# A nanobody against an ascorbate-specific EIIB protein

The target is the EIIB component of an ascorbate-specific phosphotransferase system from the Terrabacteria group. All structures and binding outcomes here are computed, not measured.

Target sequence: MLKVLVACGCGMGSSQLLKKNCSTVLKNLGVEHTVHHTSIDEAKSTAHDYDLIVVGENFVSHLKVKEGTIVVGLKNLMNKKELETKLKESGIV

Starting nanobody: DVQLVESGGGLVQPGGSLRLSCAASGRPVSDLSMGWFRQAPGKEREFVVAIDTDDDITDAVSLEGRFTISRDNAKNTVYLQINSLRPEDTAVYYCASWDSYDDEYEDGYEPQFYWGQGTLVTVSS

Predicted starting complex, target first:
């Protein structure tokens, strides 16, 4: 069971689509998971509780994570192809 | 930049079908990611289905394939076909658009979403 955190700028449509895109890609990769969405500010204080974190690439260096946590940075948060590629390259599978 | 107007909502019986329309202006629908959301009374707005500029479709798994999105570039319109309607499908349906292709190279881009006014679908006997 992979605990996943996705974080973005809190736009209503973008938050739901980022969460949905992440869940869809992980399901297609055969990874059992849970996905939580939060704001960037909250992610800075809660990132240590997760196995995988998906954020805008500009925020990757702002996070403090536990050893073994995978952090994926996206150039475009709504680009499903970018997300799939980076998740495959992350070693999660 | 983009204006969206939904139409086609109404009262339908369970088991029926309905097609919603989303007329866009300001930009061609062929250049936009487009999608449908819905909000039932007392609930948060939820994602239904989306189509990107490559015609890749993303849908909510809970909808059991009953919702189909399509694009008509000549009319600059996107449609939502809703089949096998159930009382729980009663909601205000919103069309949305966003740019999933960045016209600048910037990290962490979060596209702006544009929304229509919504069209009410009521499923009742």
């Amino acid at each position: 069971m992979l605990k996943v955190l996705v974080a973005c700028g809190c736009g209503m449509g973008s938050s739901q689509l980022l969460k949905k895109n992440c869940s869809t890609v992980l399901k297609n990769l055969g990874v059992e998971h849970t996905v939580h969405h939060t704001s960037i500010d909250e992610a800075k204080s809660t990132a240590h509780d997760y196995d995988l974190i998906v954020v805008g690439e500009n925020f990757v260096s702002h996070l403090k994570v536990k050893e073994g946590t995978i952090v994926v940075g996206l150039k475009n948060l709504m680009n499903k192809k970018e997300l799939e590629t980076k998740l495959k390259e992350s070693g999660i599978v | 930049d983009v204006q969206l107007v939904e139409s086609g909502g109404g009262l339908v019986q369970p088991g029926g079908s309905l097609r919603l329309s989303c007329a866009a202006s300001g930009r061609p629908v062929s250049d936009l990611s487009m999608g449908w959301f819905r909000q039932a009374p007392g609930k948060e707005r939820e994602f239904v289905v989306a189509i990107d500029t490559d015609d890749d479709i993303t849908d909510a798994v809970s909808l059991e394939g009953r919702f189909t999105i399509s694009r008509d570039n000549a009319k600059n319109t996107v449609y939502l076909q809703i089949n096998s309607l159930r009382p729980e499908d009663t909601a205000v349906y919103y069309c949305a658009s966003w740019d999933s292709y960045d016209d600048e190279y910037e990290d962490g881009y979060e596209p702006q979403f544009y929304w229509g006014q919504g069209t009410l679908v009521t499923v009742s006997s």

Numbering is sequential along each chain, not by an antibody scheme. The nanobody's CDR3 follows the target's Leu74–Met78 segment, with Trp98, Ser100, Pro111 and Phe113 gathered around target Met78. Framework residues cover the target helix bearing Met12–Lys20, and CDR2 reaches target Lys20, Lys80 and Lys81. Each trial alters the parent sequence, the best nanobody so far.

## Trial 1

Asp107Gly, Gly108Tyr and Tyr109Phe give weaker predicted binding than the parent sequence. This CDR3 stretch originally touches target Glu57 and forms backbone hydrogen bonds with target Leu74, Lys75 and Leu77. The variant has no reliable pose, perhaps because moving the flexible glycine disturbs that pairing.

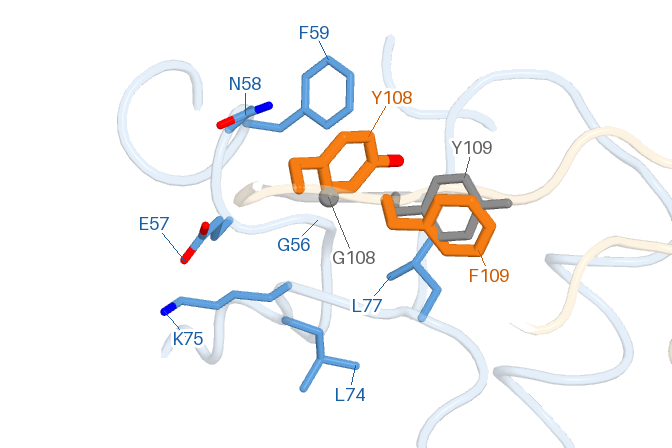
Gly108Tyr and Tyr109Phe near target Leu74, Lys75 and Leu77, with old side chains gray, new ones orange and target residues blue. Only one of the repeated predictions is pictured each time, with dashes for its possible hydrogen bonds; the text follows the consensus of the predictions, so the two can differ.

## Trial 2

Glu106Phe, Tyr109Asn and Glu110Gln are a probable wash. The pose shifts: Phe106 meets target Asn76, and Asn109 pairs with the backbone of target Gly9 and Cys10. Gln110 loses glutamate's hydrogen bonds to target Gly9 and Ser14. Gains apparently offset losses, and the parent sequence stays.

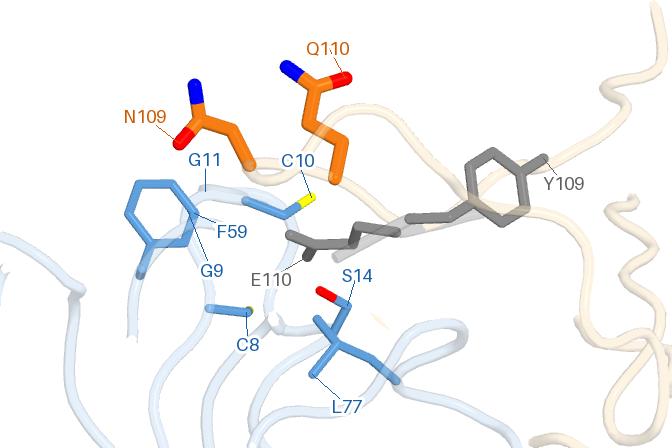
Glu110Gln and Tyr109Asn near target Gly9, Cys10 and Ser14.

## Trial 3

Asp54Gln and Thr58His are predicted to be highly detrimental. No dependable pose emerges. Neutral glutamine cannot keep Asp54's salt bridge to target Lys81, and histidine may fit poorly where Thr58 touches target Lys20 and hydrogen-bonds to Lys80.

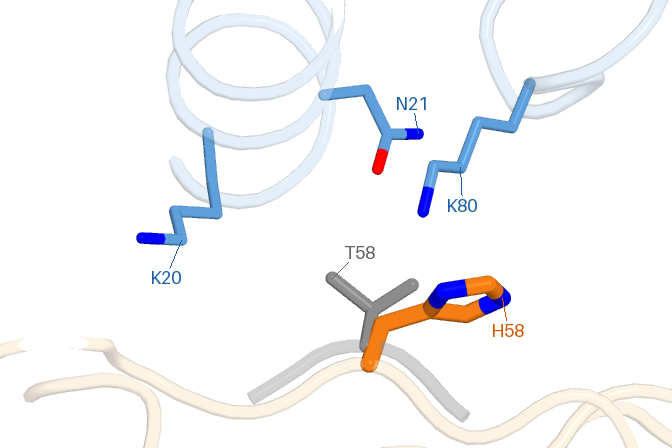
Thr58His overlaid on the parent pose near target Lys20 and Lys80.

## Trial 4

With Tyr101Gly, Glu106Asp and Tyr109His, modelled binding is stronger. Positions 101 and 106, previously only grazing the target, now make hydrogen bonds: Gly101 to target Asn76, and Asp106 to the backbone of target Lys75 and Leu77. His109 moves from that segment to target Gly9 and Phe59. Smaller side chains may let the loop settle closer. This becomes the parent sequence.

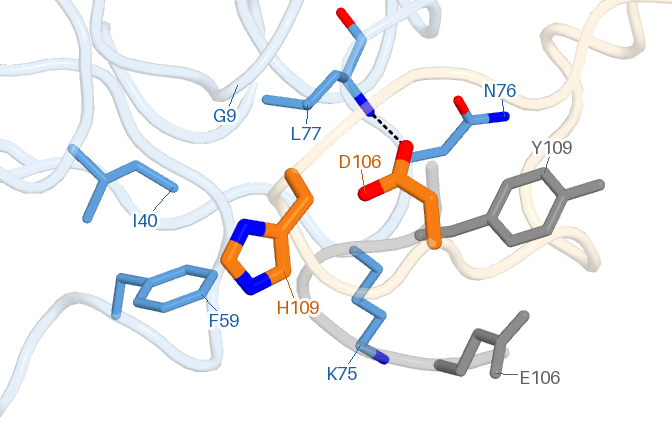
Tyr109His and Glu106Asp near target Gly9, Phe59 and Lys75, with the old binder overlaid on the new pose.

## Trial 5

Asp56Glu and Phe113Trp are a probable impairment. Glu56 gains a salt bridge to target Lys80, and Trp113 adds target Ser14 to its Met78 contact. However, the nanobody loses contacts with target Cys10, Gly13 and Lys75, suggesting that the longer or bulkier side chains displace their neighbours.

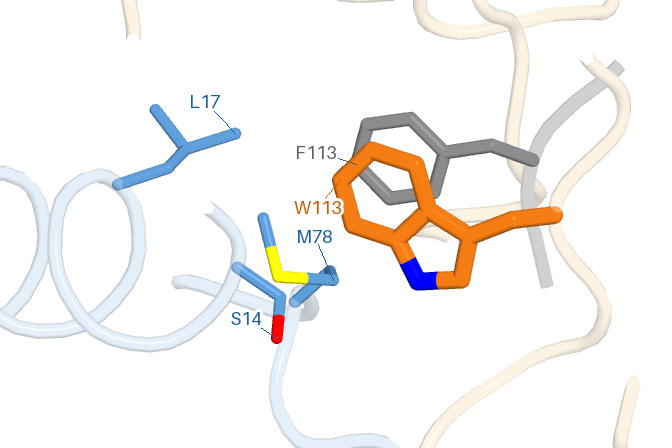
Phe113Trp near target Ser14, Leu17 and Met78.

## Trial 6

Trp98Val, Tyr105Met and Phe113Tyr are expected to harm binding severely. The model cannot place this variant reliably. Valine probably covers too little of the hydrophobic Leu17–Met78 target patch that Trp98 occupies. Tyr105's ring against target Lys75 also goes, and position 113 gains a hydroxyl near target Met78.

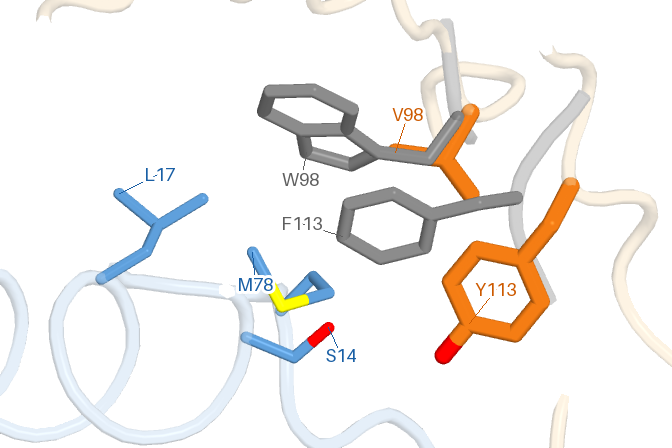
Phe113Tyr and Trp98Val overlaid on the parent pose near target Leu17 and Met78.

## Trial 7

Ser100Asp and Glu110Leu strengthen predicted binding. Asp100 stays against target Met78 and adds a backbone hydrogen bond to target Asn79. Leu110 keeps the contact with target Cys10 and extends to Leu77, a nonpolar setting that plausibly suits leucine better than charged glutamate. Both enter the parent sequence.

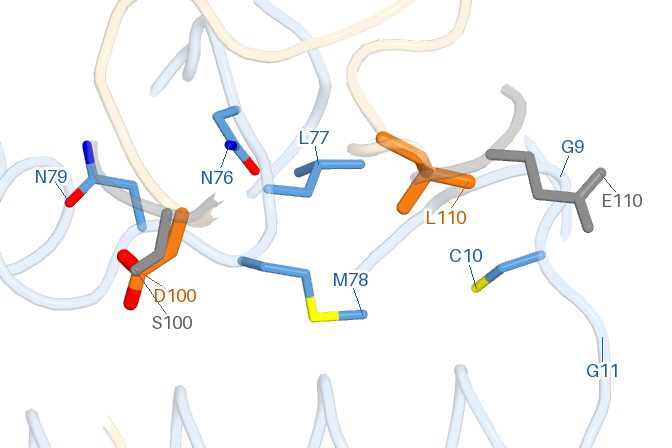
Ser100Asp and Glu110Leu near target Cys10, Leu77, Met78 and Asn79.

## Trial 8

Asp54Glu, Asp99Pro and Phe113Tyr are a probable major impairment. No trustworthy pose remains. Glutamate keeps the charge facing target Lys81 but changes its reach, proline may distort the backbone that bonds to target Asn76, and tyrosine adds polarity beside target Leu17 and Met78.

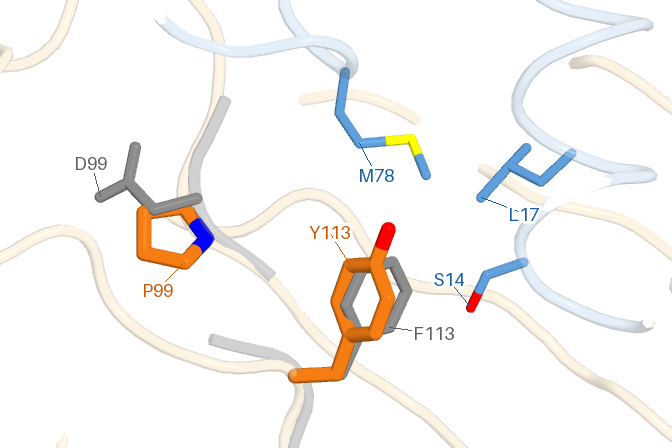
Phe113Tyr and Asp99Pro, overlaid on the parent pose, with target Leu17 and Met78.

## Trial 9

For predicted binding, Asp52Ser, Tyr105Glu and Leu110Ala are strongly detrimental. Ser52 loses the salt bridge to target Lys80, Glu105 leaves target Lys75 and Asn76, and small Ala110 only brushes target Cys10 and Leu77. The nanobody's Asp56 takes over the bridge, apparently without making up the loss.

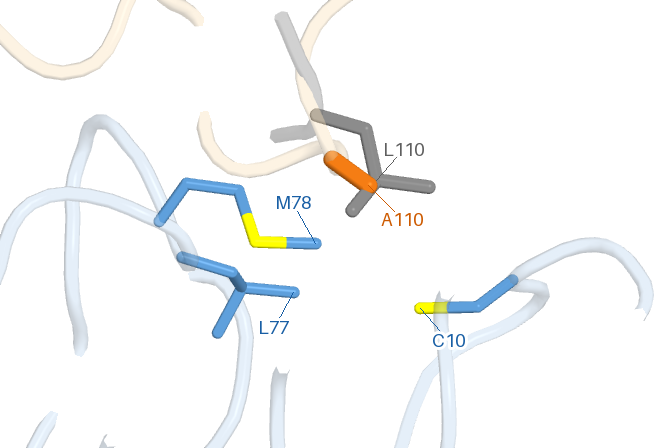
Leu110Ala near target Cys10 and Leu77.

## Trial 10

Asp102Tyr and His109Gly weaken modelled binding. Tyr102 trades a hydrogen bond to target Asn79 for packing against target Lys75. His109 by now nestles among target Gly56–Phe59, Lys75 and Leu77, whereas glycine keeps only the backbone pairing with Leu77.

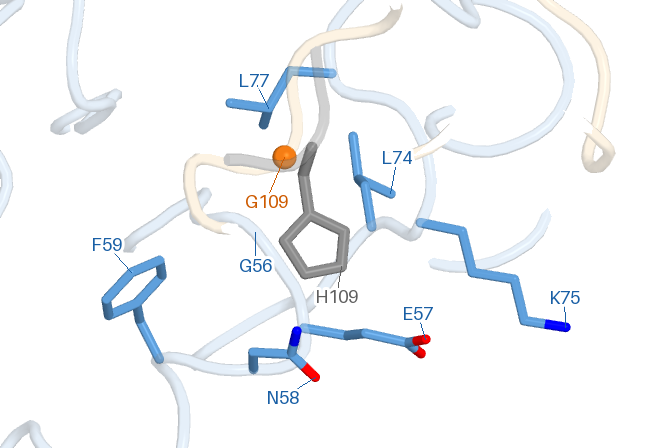
His109Gly near target Gly56–Phe59 and Leu77.

## Trial 11

Asp52Thr, Asp54Tyr and Asp107Arg are a probable severe impairment. The pose becomes uncertain. Removing both acids that pair with target Lys80 and Lys81 is a likely cause, although arginine also reverses the charge at a position skimming target Phe59.

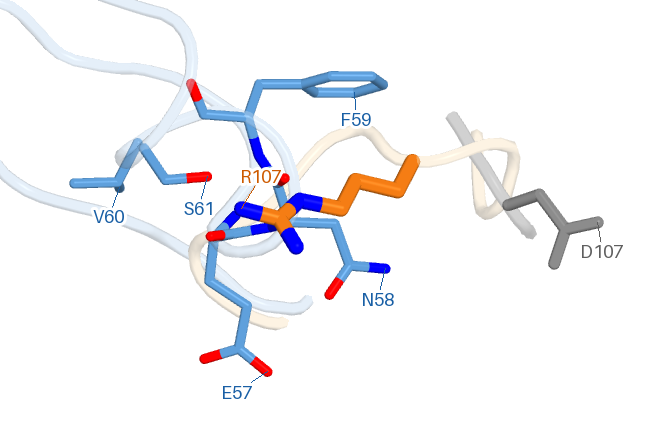
Asp107Arg overlaid on the parent pose near target Glu57–Ser61.

## Trial 12

Asp54Phe, Asp99Asn and Phe113Tyr are predicted to be very damaging. Again no pose is convincing. Phenylalanine cannot form a salt bridge with target Lys81, position 99 loses its charge near target Asn76, and the hydroxyl returns beside target Met78. Their separate effects are unresolved.

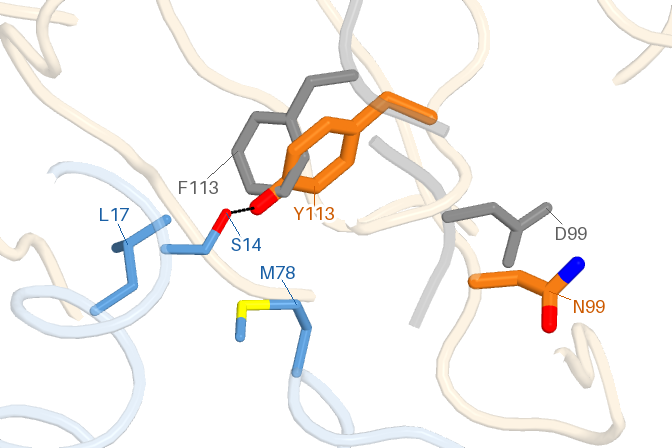
Phe113Tyr and Asp99Asn, with target Ser14, Leu17 and Met78.

## Trial 13

Thr58Asn, Gly101Asp and Tyr105Asp give much weaker predicted binding. Asn58 adds hydrogen bonds to target Asn21 and Thr24. But Asp101 loses glycine's backbone bond to target Asn76, and Asp105 gives up tyrosine's packing against target Lys75 and Asn76. The CDR3 losses seem to dominate.

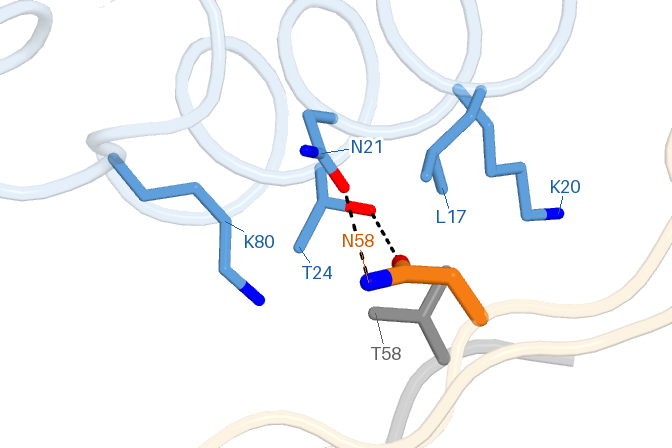
Thr58Asn near target Lys20, Asn21 and Thr24.

## Trial 14

Ser33Gly, Asp102Tyr and His109Gly are a probable large improvement, and become part of the parent sequence. Tyr102 now lies against target Asn79, Lys81 and Glu82, removing an acid from beside that glutamate. Gly109 again keeps only its backbone pairing with target Leu77.

Only Ser33Gly distinguishes this variant from trial 10, so it makes the difference in this background. Neither serine nor glycine at this CDR1 position holds a steady target contact, so the effect is presumably indirect, perhaps giving CDR3 room to rearrange.

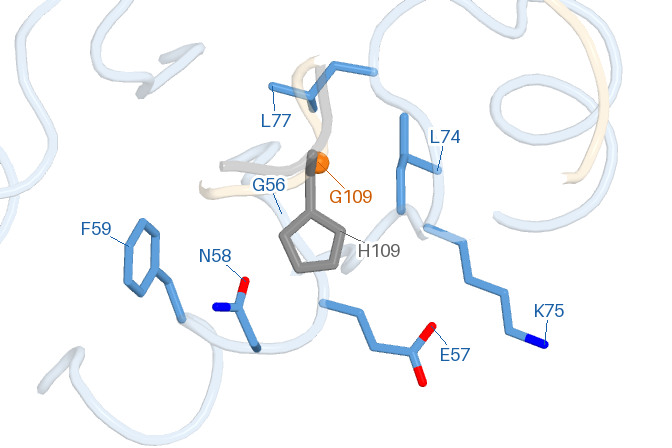
His109Gly near target Gly56–Phe59, Lys75 and Leu77.

## Trial 15

Thr58Gln, Gly108Tyr and Gly109Ala are expected to be highly detrimental. All three gain contacts, with target Thr24, Phe59 and Lys75 respectively. Yet position 108 loses its backbone pairing with target Gly56, and Tyr105 loses its own with target Lys75. Added bulk may pry the loop away.

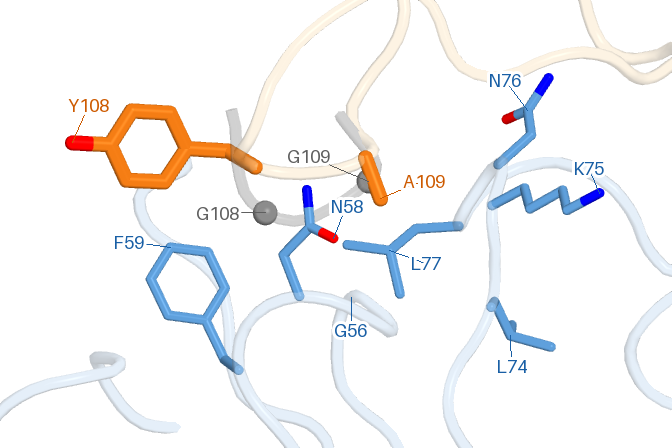
Gly109Ala and Gly108Tyr near target Gly56, Phe59 and Leu77.

## Trial 16

With Trp98Lys and Gly101Val, modelled binding is far weaker. No credible pose is found. Lysine brings charge to the target's Leu17–Met78 patch, while branched valine may obstruct the backbone bonds that Gly101 makes to target Asn76 and Asn79.

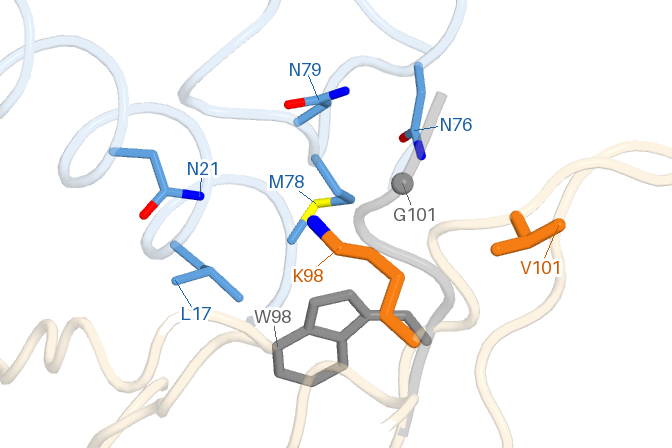
Trp98Lys and Gly101Val overlaid on the parent pose near target Leu17, Asn76, Met78 and Asn79.

## Trial 17

Gly101Leu and Pro111Ile are a probable major impairment. Ile111 stays on target Met78 and exchanges target Asn76 for Leu18. Leu101 loses both of glycine's hydrogen bonds, and Tyr102 slips off target Asn79 and Glu82, again suggesting little room at position 101.

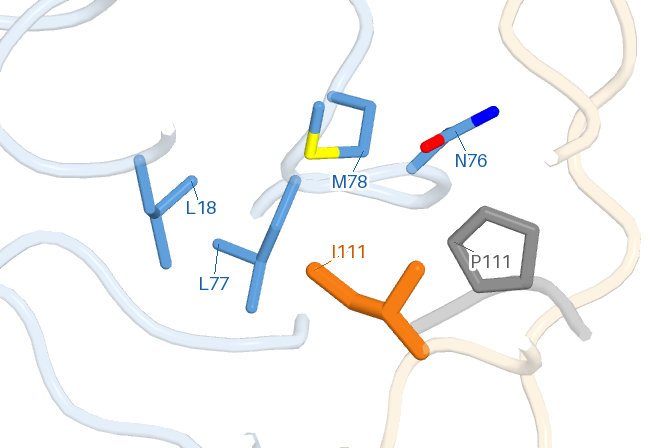
Pro111Ile near target Leu18, Asn76 and Met78.

## Trial 18

Thr58Ser and Tyr102Asp are neutral for predicted binding. Ser58 still touches target Lys20, and Asp102 replaces tyrosine's packing with a hydrogen bond to target Asn79. Tyrosine therefore seems dispensable here. The parent sequence is retained.

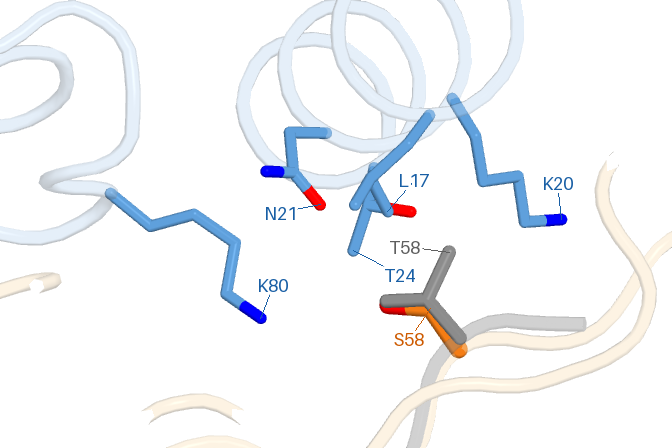
Thr58Ser near target Lys20, Asn21 and Thr24.

## The resulting design

The best design is that of trial 14, carrying Ser33Gly, Ser100Asp, Tyr101Gly, Asp102Tyr, Glu106Asp, Tyr109Gly and Glu110Leu. Its pose is confidently modelled, and its predicted binding is far stronger than that of the starting design.

Final nanobody: DVQLVESGGGLVQPGGSLRLSCAASGRPVSDLGMGWFRQAPGKEREFVVAIDTDDDITDAVSLEGRFTISRDNAKNTVYLQINSLRPEDTAVYYCASWDDGYDEYDDGGLPQFYWGQGTLVTVSS

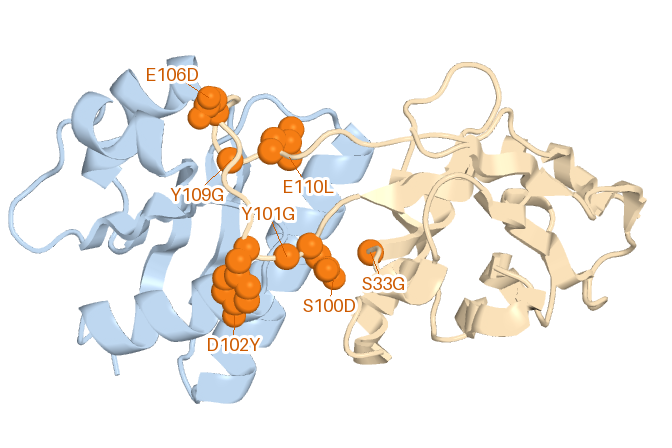
The final complex, target pale blue and nanobody pale orange, with side chains that differ from the start as orange spheres.

## What the target wants

Most substitutions come in groups, so individual preferences are inferences. The predictions favor hydrophobic cover for target Leu17 and Met78, supplied by the nanobody's Trp98 and Phe113, with Leu110 against target Cys10. They favor acids, Asp52 and Asp54, opposite target Lys80 and Lys81, and aromatic Tyr105 beside target Lys75 and Asn76.

They also favor a CDR3 backbone that can hydrogen-bond closely to target Gly56 and Lys75–Asn79. In the nanobody this means glycine at 101 and 108, and at 109 when accompanied by Gly33. Serine at 58 and aspartate at 102 appear tolerable together.

The changes to avoid, judging by the predictions, are replacing Trp98, Asp54 or Tyr105, enlarging Phe113, and crowding the CDR3 glycines. Extra side-chain contacts tend not to help when they cost the loop its backbone hydrogen bonds.